Scientist: The target is a RelE/ParE family toxin from a type II toxin-antitoxin system of a Chloroflexota bacterium: MRSIAARAARTTSTSSSERRFPQVVPSRLVLFLRETADVLRQLPPEPKRKVRAALAELQRNPDLGDPLERELTGMRRVRVGQLRIVYRISSAGIEVIAIGPRRSIYTTLEREARRAVGGR

The starting binder is this nanobody: QVQLQESGGGLVQAGGSLRLTCALSERIGDDYILGWFRQPPGKEREFVASLNPLMDSTHYTDSVKGRFTISRDNAENTLYLQMNSLKTEDTAVYYCAAMEWEPSRSGGGTPYWGQGTQVTVSS

Computed backbone of the complex, before any changes:
């Protein structure tokens, strides 16, 4: 198929309306790392409700979060009060990497990212 | 690792009902996102329904909304799919799935799948 007028090629990220039609009713999964699921499970009721609401919004619109850089390239984050949600977009949906306080979440993730790469 | 076993499939007339059961080999709490998928004859496997205990939510593909209900029994470690008002288009092999990520933060992990159960809806 050679539908590549230069402008059509530039819209391939949001392709023809036919390719967008299935995304109007998202059915993407929200997947958790085990430690992250534990954090969510243990939140008090009010923060837990807010985090769940933010995740539901991300399920509908995965690009809402801000991209992260350096060791965390490929991940995104959103704010929920004093907490941050760090996540990645994959073919399965939203992968929730971490939920935690702003003060420490990035330092912890950067350290863990180096360990995962090194295998030291 | 989790093993899944579907049952409850069979032959049913259009308009009828079936209840599919998925037994999981291990007791699981809220660690897994649970789901049903189906593979119609000659087609690729497609999403049907999911249950996310951590978000306290369920989701359905449009073609089954209002007719199918996903649920689970934590005490019996069992996932269900209640299928009502069945149509010939619902004919497929139905698979249950459990999705968990490993503790590694590098991502990766695959859904665990059952072996499937055949549902055939006759007109």
């Amino acid at each position: 198929m050679r539908s590549i007028a230069a402008r059509a090629a530039r819209t391939t990220s949001t392709s023809s309306s036919e390719r967008r039609f299935p995304q109007v009713v998202p059915s993407r999964l929200v997947l958790f790392l085990r430690e992250t699921a534990d954090v969510l499970r243990q939140l008090p009721p009010e923060p837990k409700r807010k985090v769940r609401a933010a995740l539901a919004e991300l399920q509908r619109n995965p690009d809402l979060g801000d991209p992260l850089e350096r060791e965390l390239t490929g991940m995104r984050r959103v704010r929920v009060g004093q907490l941050r949600i760090v996540y990645r977009i994959s073919s399965a949906g939203i992968e929730v990497i971490a939920i935690g306080p702003r003060r420490s979440i990035y330092t912890t993730l950067e350290r863990e990212a180096r360990r995962a790469v090194g295998g030291r | 690792q989790v093993q899944l076993q579907e049952s409850g499939g069979g032959l049913v007339q259009a308009g009828g009902s079936l209840r599919l059961t998925c037994a999981l080999s291990e007791r699981i709490g809220d660690d897994y996102i649970l789901g049903w998928f189906r593979q119609p004859p000659g087609k690729e496997r497609e999403f049907v329904a999911s249950l996310n205990p951590l978000m306290d939510s369920t989701h359905y593909t449009d073609s089954v909304k209002g007719r199918f209900t996903i649920s689970r029994d934590n005490a019996e470690n069992t996932l269900y799919l209640q299928m009502n008002s069945l149509k010939t288009e619902d004919t497929a092999v139905y698979y249950c799935a459990a999705m968990e990520w490993e503790p590694s933060r590098s991502g990766g992990g695959t859904p665990y799948w059952g072996q499937g159960t055949q549902v055939t809806v006759s007109s």

Where do they meet?

Colleague: The site spans the target's strand from L29 to F32, nearby E95, and helical residues including A37, R41, R52, L55 and A56. The binder's CDR2 sets L54 and M55 against a largely hydrophobic patch, M99 and W101 of CDR3 lie against the strand, and D31 of CDR1 forms a salt bridge with target R41. Numbering is sequential along each chain, without an antibody scheme. All structures and outcomes here are computed, and none has been measured.

Scientist: What does W101I/E102Y do in the binder's CDR3?

Colleague: It is predicted to improve binding greatly, and this design becomes the reference for what follows. The tryptophan touches target L31, F32 and E95, whereas isoleucine rests against F32 and forms a backbone-to-backbone hydrogen bond with it. The glutamate has no lasting partner, but tyrosine lies against target R34 and hydrogen-bonds to R41. As the binder shifts, its P103 takes over L31 and E95, while its N52 loses a hydrogen bond to the target's V30 backbone. Backbone pairing and the tyrosine's reach may both help, but their shares cannot be separated.

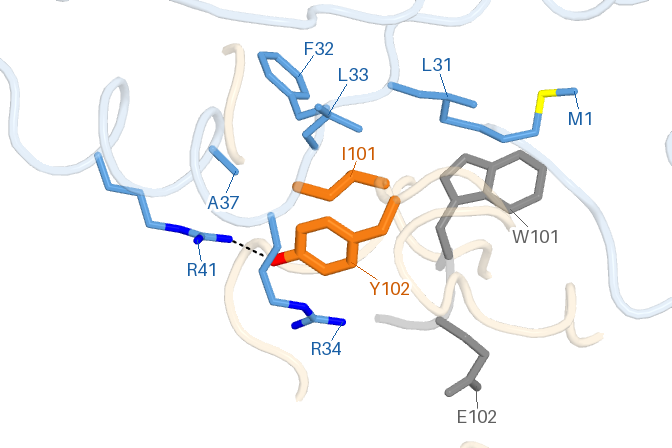
W101I/E102Y near target F32, R34 and R41, with the old binder laid onto the new pose, old side chains in gray, new ones in orange and target residues in blue. Here and below, any dashes link polar atoms that lie close in one sampled model; the text follows the consensus of the predictions, so the two can differ.

Scientist: What about R105T/T110I, further along that loop?

Colleague: Predicted binding is about the same, so the reference stays. Neither position holds a steady target contact in the reference or the new design. Binder I33 gains contact with target L29, and binder P103 with F32, without a clear benefit.

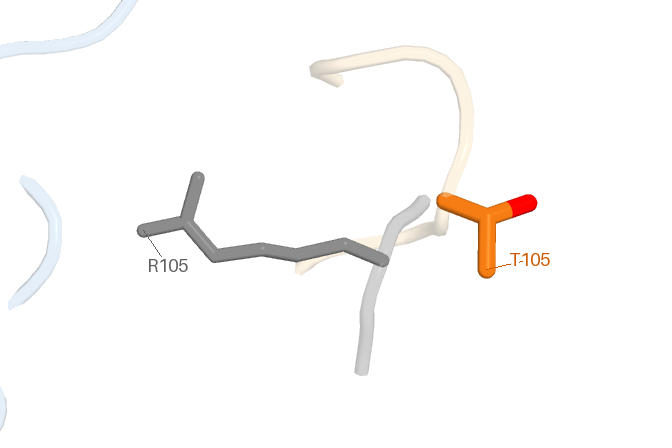
R105T, with the old binder laid onto the new pose and no target residue close enough to draw.

Scientist: And replacing the binder's methionines with M55I/M99R?

Colleague: That is predicted to improve binding, and both replacements join the reference. Isoleucine keeps the methionine's partners, target V30, F32 and L55, with a less flexible side chain. At 99, arginine keeps target L29 and exchanges F21 for L31, plausibly using its long hydrocarbon stem. Binder S57 gains a hydrogen bond to target Q59, and the binder's P53 backbone gains one to R52. Binder I33 also meets L29, while binder D56 leaves R52. The gain could come from either replacement or both.

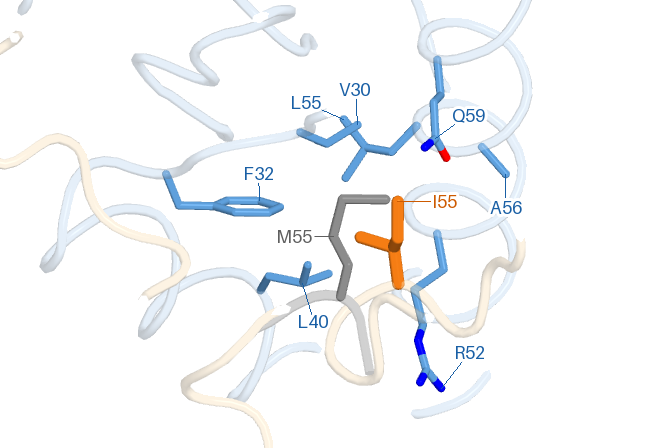
M55I among target V30, F32, L55 and neighboring residues.

Scientist: How does D31V/R99Q/I101G/S106H compare?

Colleague: It is predicted to impair binding severely and is set aside. Valine cannot keep the salt bridge to target R41. Glutamine only grazes target V24 and L29, where arginine lies against L29 and L31. Glycine retains the backbone bond to target F32 but has no side chain to set against it, and binder Y102 loses its bond to R41. Position 106 stays unengaged. Thinner packing along the strand is a plausible cause, though several losses coincide.

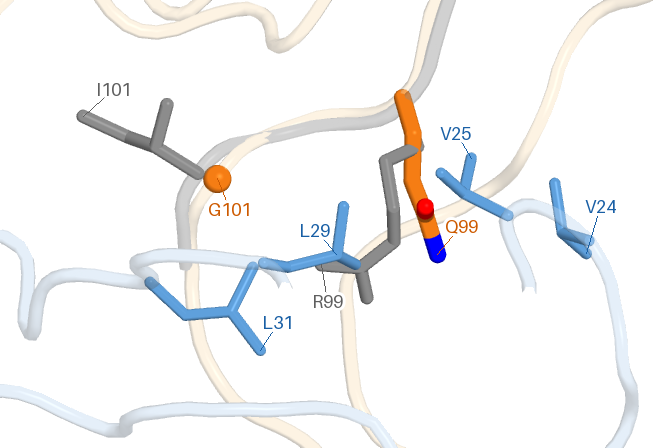
R99Q/I101G near target V24, L29 and L31, with the old binder laid onto the new pose.

Scientist: What happens with P53E/S106R?

Colleague: Binding is expected to stay level, and the reference is unchanged. Binder position 53 bonds to target R52 through its backbone, which glutamate can do as well as proline. It forms no salt bridge despite its charge, and the arginine at 106 finds no regular partner.

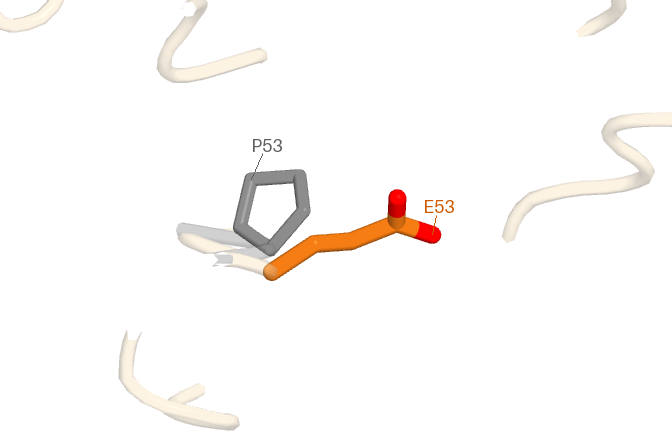
P53E, with no target residue near enough to be drawn.

Scientist: And I55V/G108A?

Colleague: Again there is little predicted change in binding, and neither is carried forward. Valine still reaches target V30, F32 and L55, and adds A56, suggesting that a smaller branched side chain also suits this patch. Alanine merely brushes target L29, L31 and A92. Elsewhere, binder D56 gains target R52, while binder R99 loses L31.

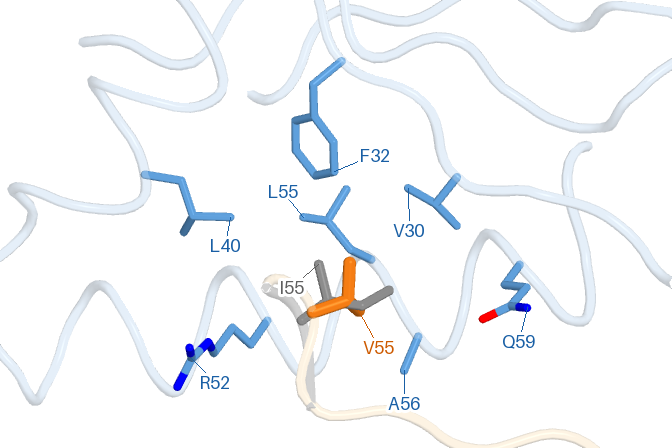
I55V beside target V30, F32, L55 and A56.

Scientist: What comes of I33L/P53A/S57N/G109P?

Colleague: This design is predicted to impair binding, so the reference holds. Leucine keeps target L29, and asparagine keeps the hydrogen bond to Q59 while adding A56. Alanine loses the backbone bond to target R52, and binder P111 leaves target F21. These modest changes do not clearly explain the result. Removing one proline and putting another in place of glycine may alter the shapes the loops prefer.

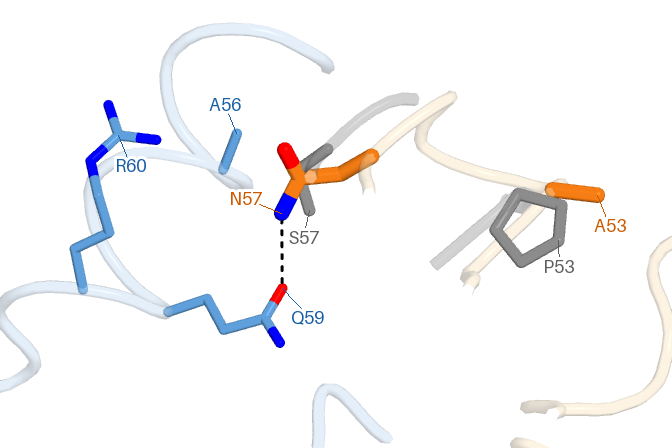
S57N/P53A with target A56, Q59 and R60.

Scientist: What about P53G/R105K?

Colleague: Modelled binding hardly moves, and the reference remains. Glycine gives up the backbone bond to target R52, so that bond seems dispensable. Lysine loses only a glancing contact with target R7. The binder's D31 salt bridge to target R41 also goes, but binder D30 and L54 settle against R41, and I55 against R52, which may compensate.

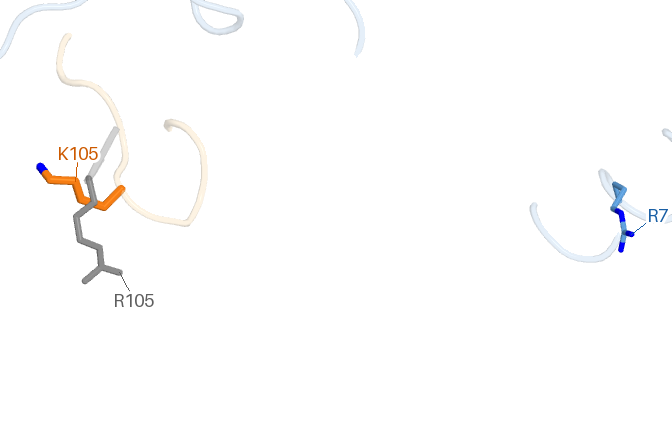
R105K near target R7.

Scientist: And L54P/S106A?

Colleague: The pair is predicted to impair binding sharply and is dropped. Binder L54 sits among target F32, A37 and L40, spanning strand and helix. Proline keeps F32 and the backbone bond to R52 but no longer reaches A37 or L40. Binder D30 also loses a salt bridge to target R41. Since position 106 has no stable contact either way, the likelier cause is proline's short reach or constrained backbone at 54.

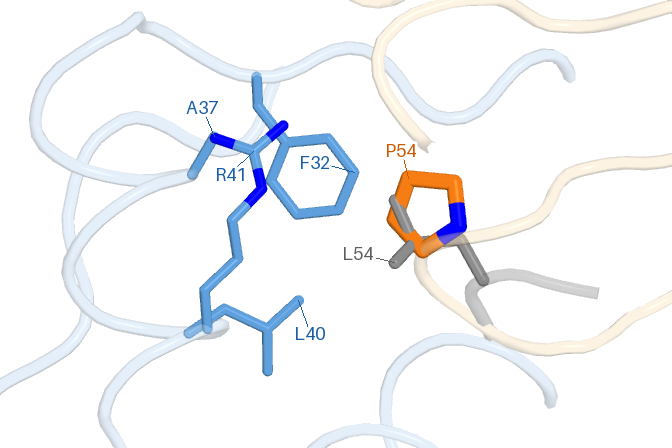
L54P facing target F32, A37, L40 and R41.

Scientist: How does Y102L/P111T fare?

Colleague: It is predicted to impair binding, leaving the reference in place. Leucine still lies against target R34 but lacks the hydroxyl to bond with R41. Threonine preserves the proline's contact with target F21. That points toward the tyrosine's hydrogen bond, although the pose also moves and binder H59 loses target R28.

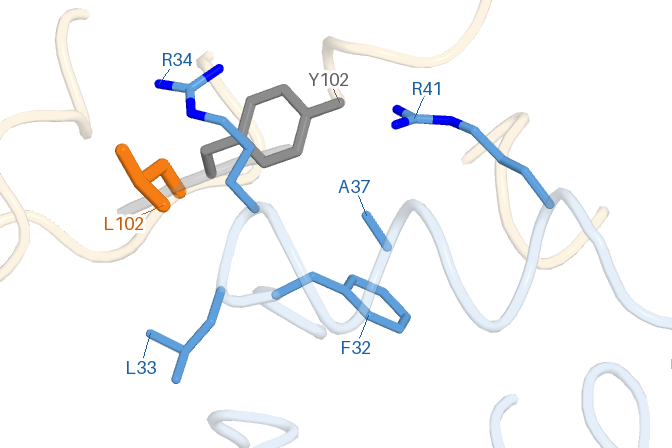
Y102L beside target R34, A37 and R41.

Scientist: What does I55Y/H59E do in CDR2?

Colleague: Binding is predicted to be impaired, and neither replacement is kept. Tyrosine retains the isoleucine's partners and adds target R52, A56 and Q59, with a hydrogen bond to Q59. Glutamate touches target Q59 in place of the histidine's R28, and binder D56 gains a salt bridge to R52. A wider spread of contacts is therefore no guarantee. The ring may fit awkwardly, or losing the histidine may be costly, but the contacts do not settle it.

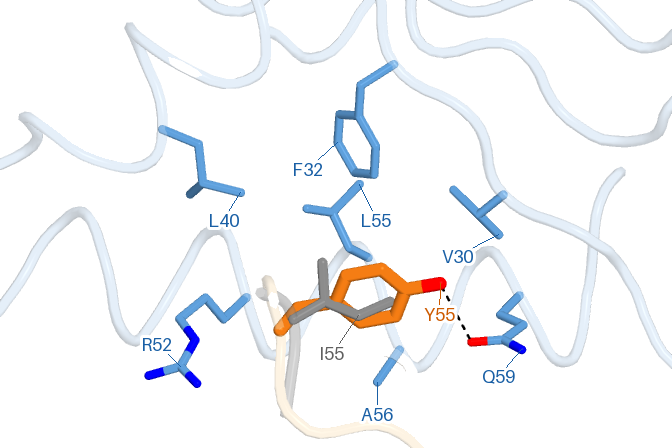
I55Y among target V30, F32, R52, L55 and Q59.

Scientist: And P53L/R105G/S106P/T110Y?

Colleague: Together they are predicted to improve binding, and all enter the reference. Tyrosine at 110 reaches target L29, where threonine has no steady partner. The other new residues make no lasting contact, and position 53 loses its backbone bond to target R52. In the shifted pose, binder F47 meets target S27, L54 meets R41 and I55 meets R52, while the binder's D31 salt bridge and P111 contact disappear. Covering hydrophobic L29 is an appealing explanation, though the glycine and proline changes may also reshape the loops.

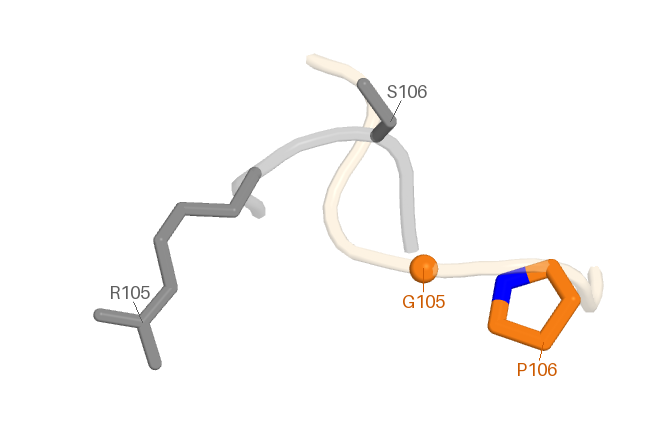
R105G/S106P, with the old binder laid onto the new pose and no target residue within drawing range.

Scientist: What follows from I101R/Y110L?

Colleague: It is predicted to impair binding heavily, so the reference stands. Arginine keeps both the backbone bond and the packing with target F32, but brings a positive charge close to target R41. Binder Y102 loses its bond to R41, although the binder's D31 salt bridge returns. Leucine at 110 fails to hold target L29. Charge repulsion and lost packing could both contribute.

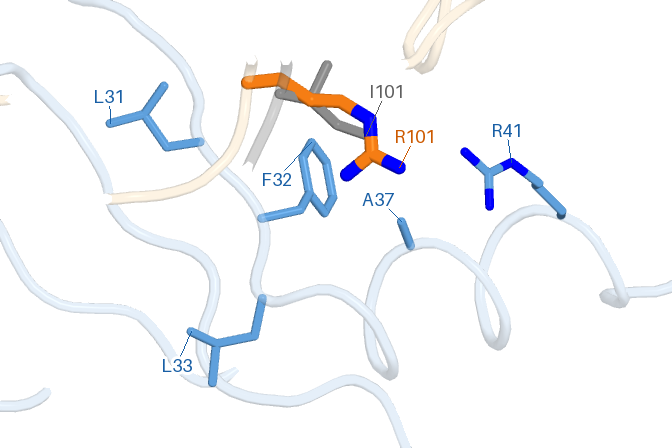
I101R near target F32, A37 and R41.

Scientist: What about N52W/I101W/Y110S/P111N?

Colleague: Predicted binding is greatly impaired, and the design is set aside. It cannot be placed reliably on the target, so its contacts are unknown. In the reference, binder N52 bonds to the target's V30 backbone, I101 pairs with F32, and Y110 covers L29. Tryptophans might crowd that strand while serine removes cover, but this is conjecture.

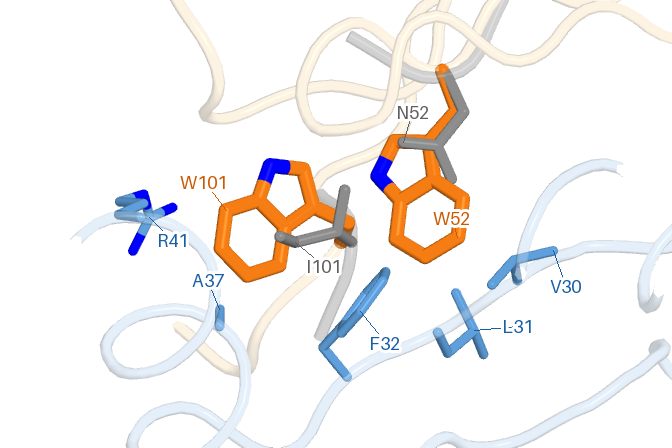
I101W/N52W near target V30, L31 and F32, with the variant laid onto the earlier design's pose.

Scientist: And D30N/I33L/I55L/R99Y?

Colleague: These are predicted to impair binding markedly and are not retained. Asparagine turns the salt bridge with target R41 into a hydrogen bond, though binder D31 regains a bridge there. Leucine at 33 only skims target L29, leucine at 55 loses target F32, and tyrosine keeps target L29 and L31. The hydrogen bonds from binder N52 to target V30 and from S57 to Q59 also vanish. Several small disturbances may add up, with none singled out.

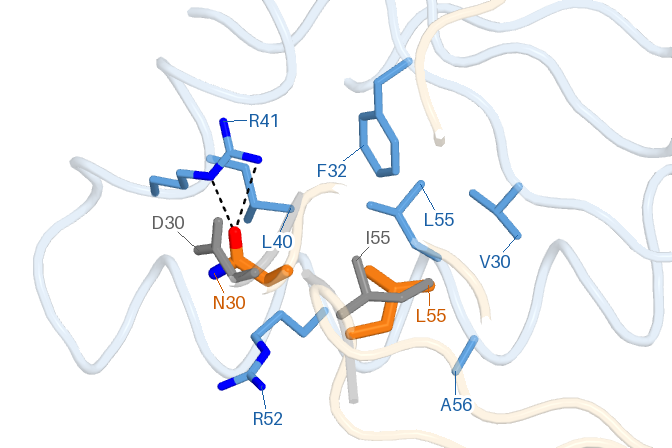
I55L/D30N with target V30, F32, R41 and R52.

Scientist: Which design ranks highest overall?

Colleague: The one carrying P53L/M55I/M99R/W101I/E102Y/R105G/S106P/T110Y. It is predicted to bind far better than the start, with a confidently modelled interface. Its sequence is: QVQLQESGGGLVQAGGSLRLTCALSERIGDDYILGWFRQPPGKEREFVASLNLLIDSTHYTDSVKGRFTISRDNAENTLYLQMNSLKTEDTAVYYCAAREIYPSGPGGGYPYWGQGTQVTVSS

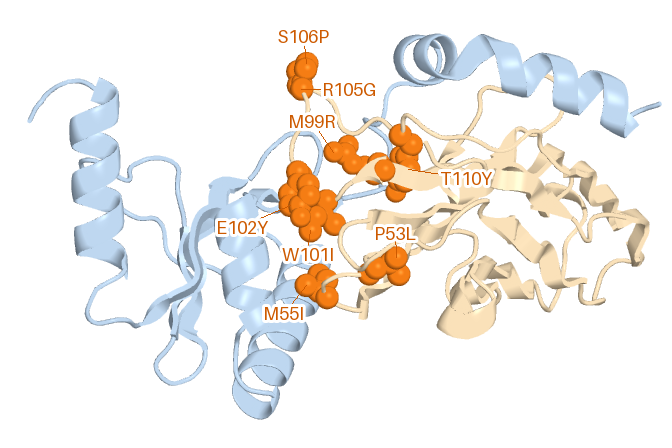
The whole final complex, with the target pale blue, the binder pale orange and side chains that differ from the start as orange spheres.

Scientist: So what does this target want from a binder?

Colleague: The predictions favor hydrophobic cover of the target's L29 to F32 strand and the adjoining helical surface. On the binder, that means leucine at 54, a compact branched isoleucine or valine at 55, and isoleucine at 101, combining packing with a backbone bond to target F32. Binder I33, R99 and Y110 gather around target L29, while R99 and P103 cover L31.

Around that core they favor polar partners: binder D30 and Y102 for target R41, N52 for the V30 backbone, and S57 for Q59. Binder positions 53, 105 and 106 tolerate varied side chains.

The cautions all come from combined replacements, but the predictions disfavor proline at binder position 54, tyrosine or leucine at 55, glycine or tryptophan at 101, losing the tyrosine at 102, and a positive charge beside target R41.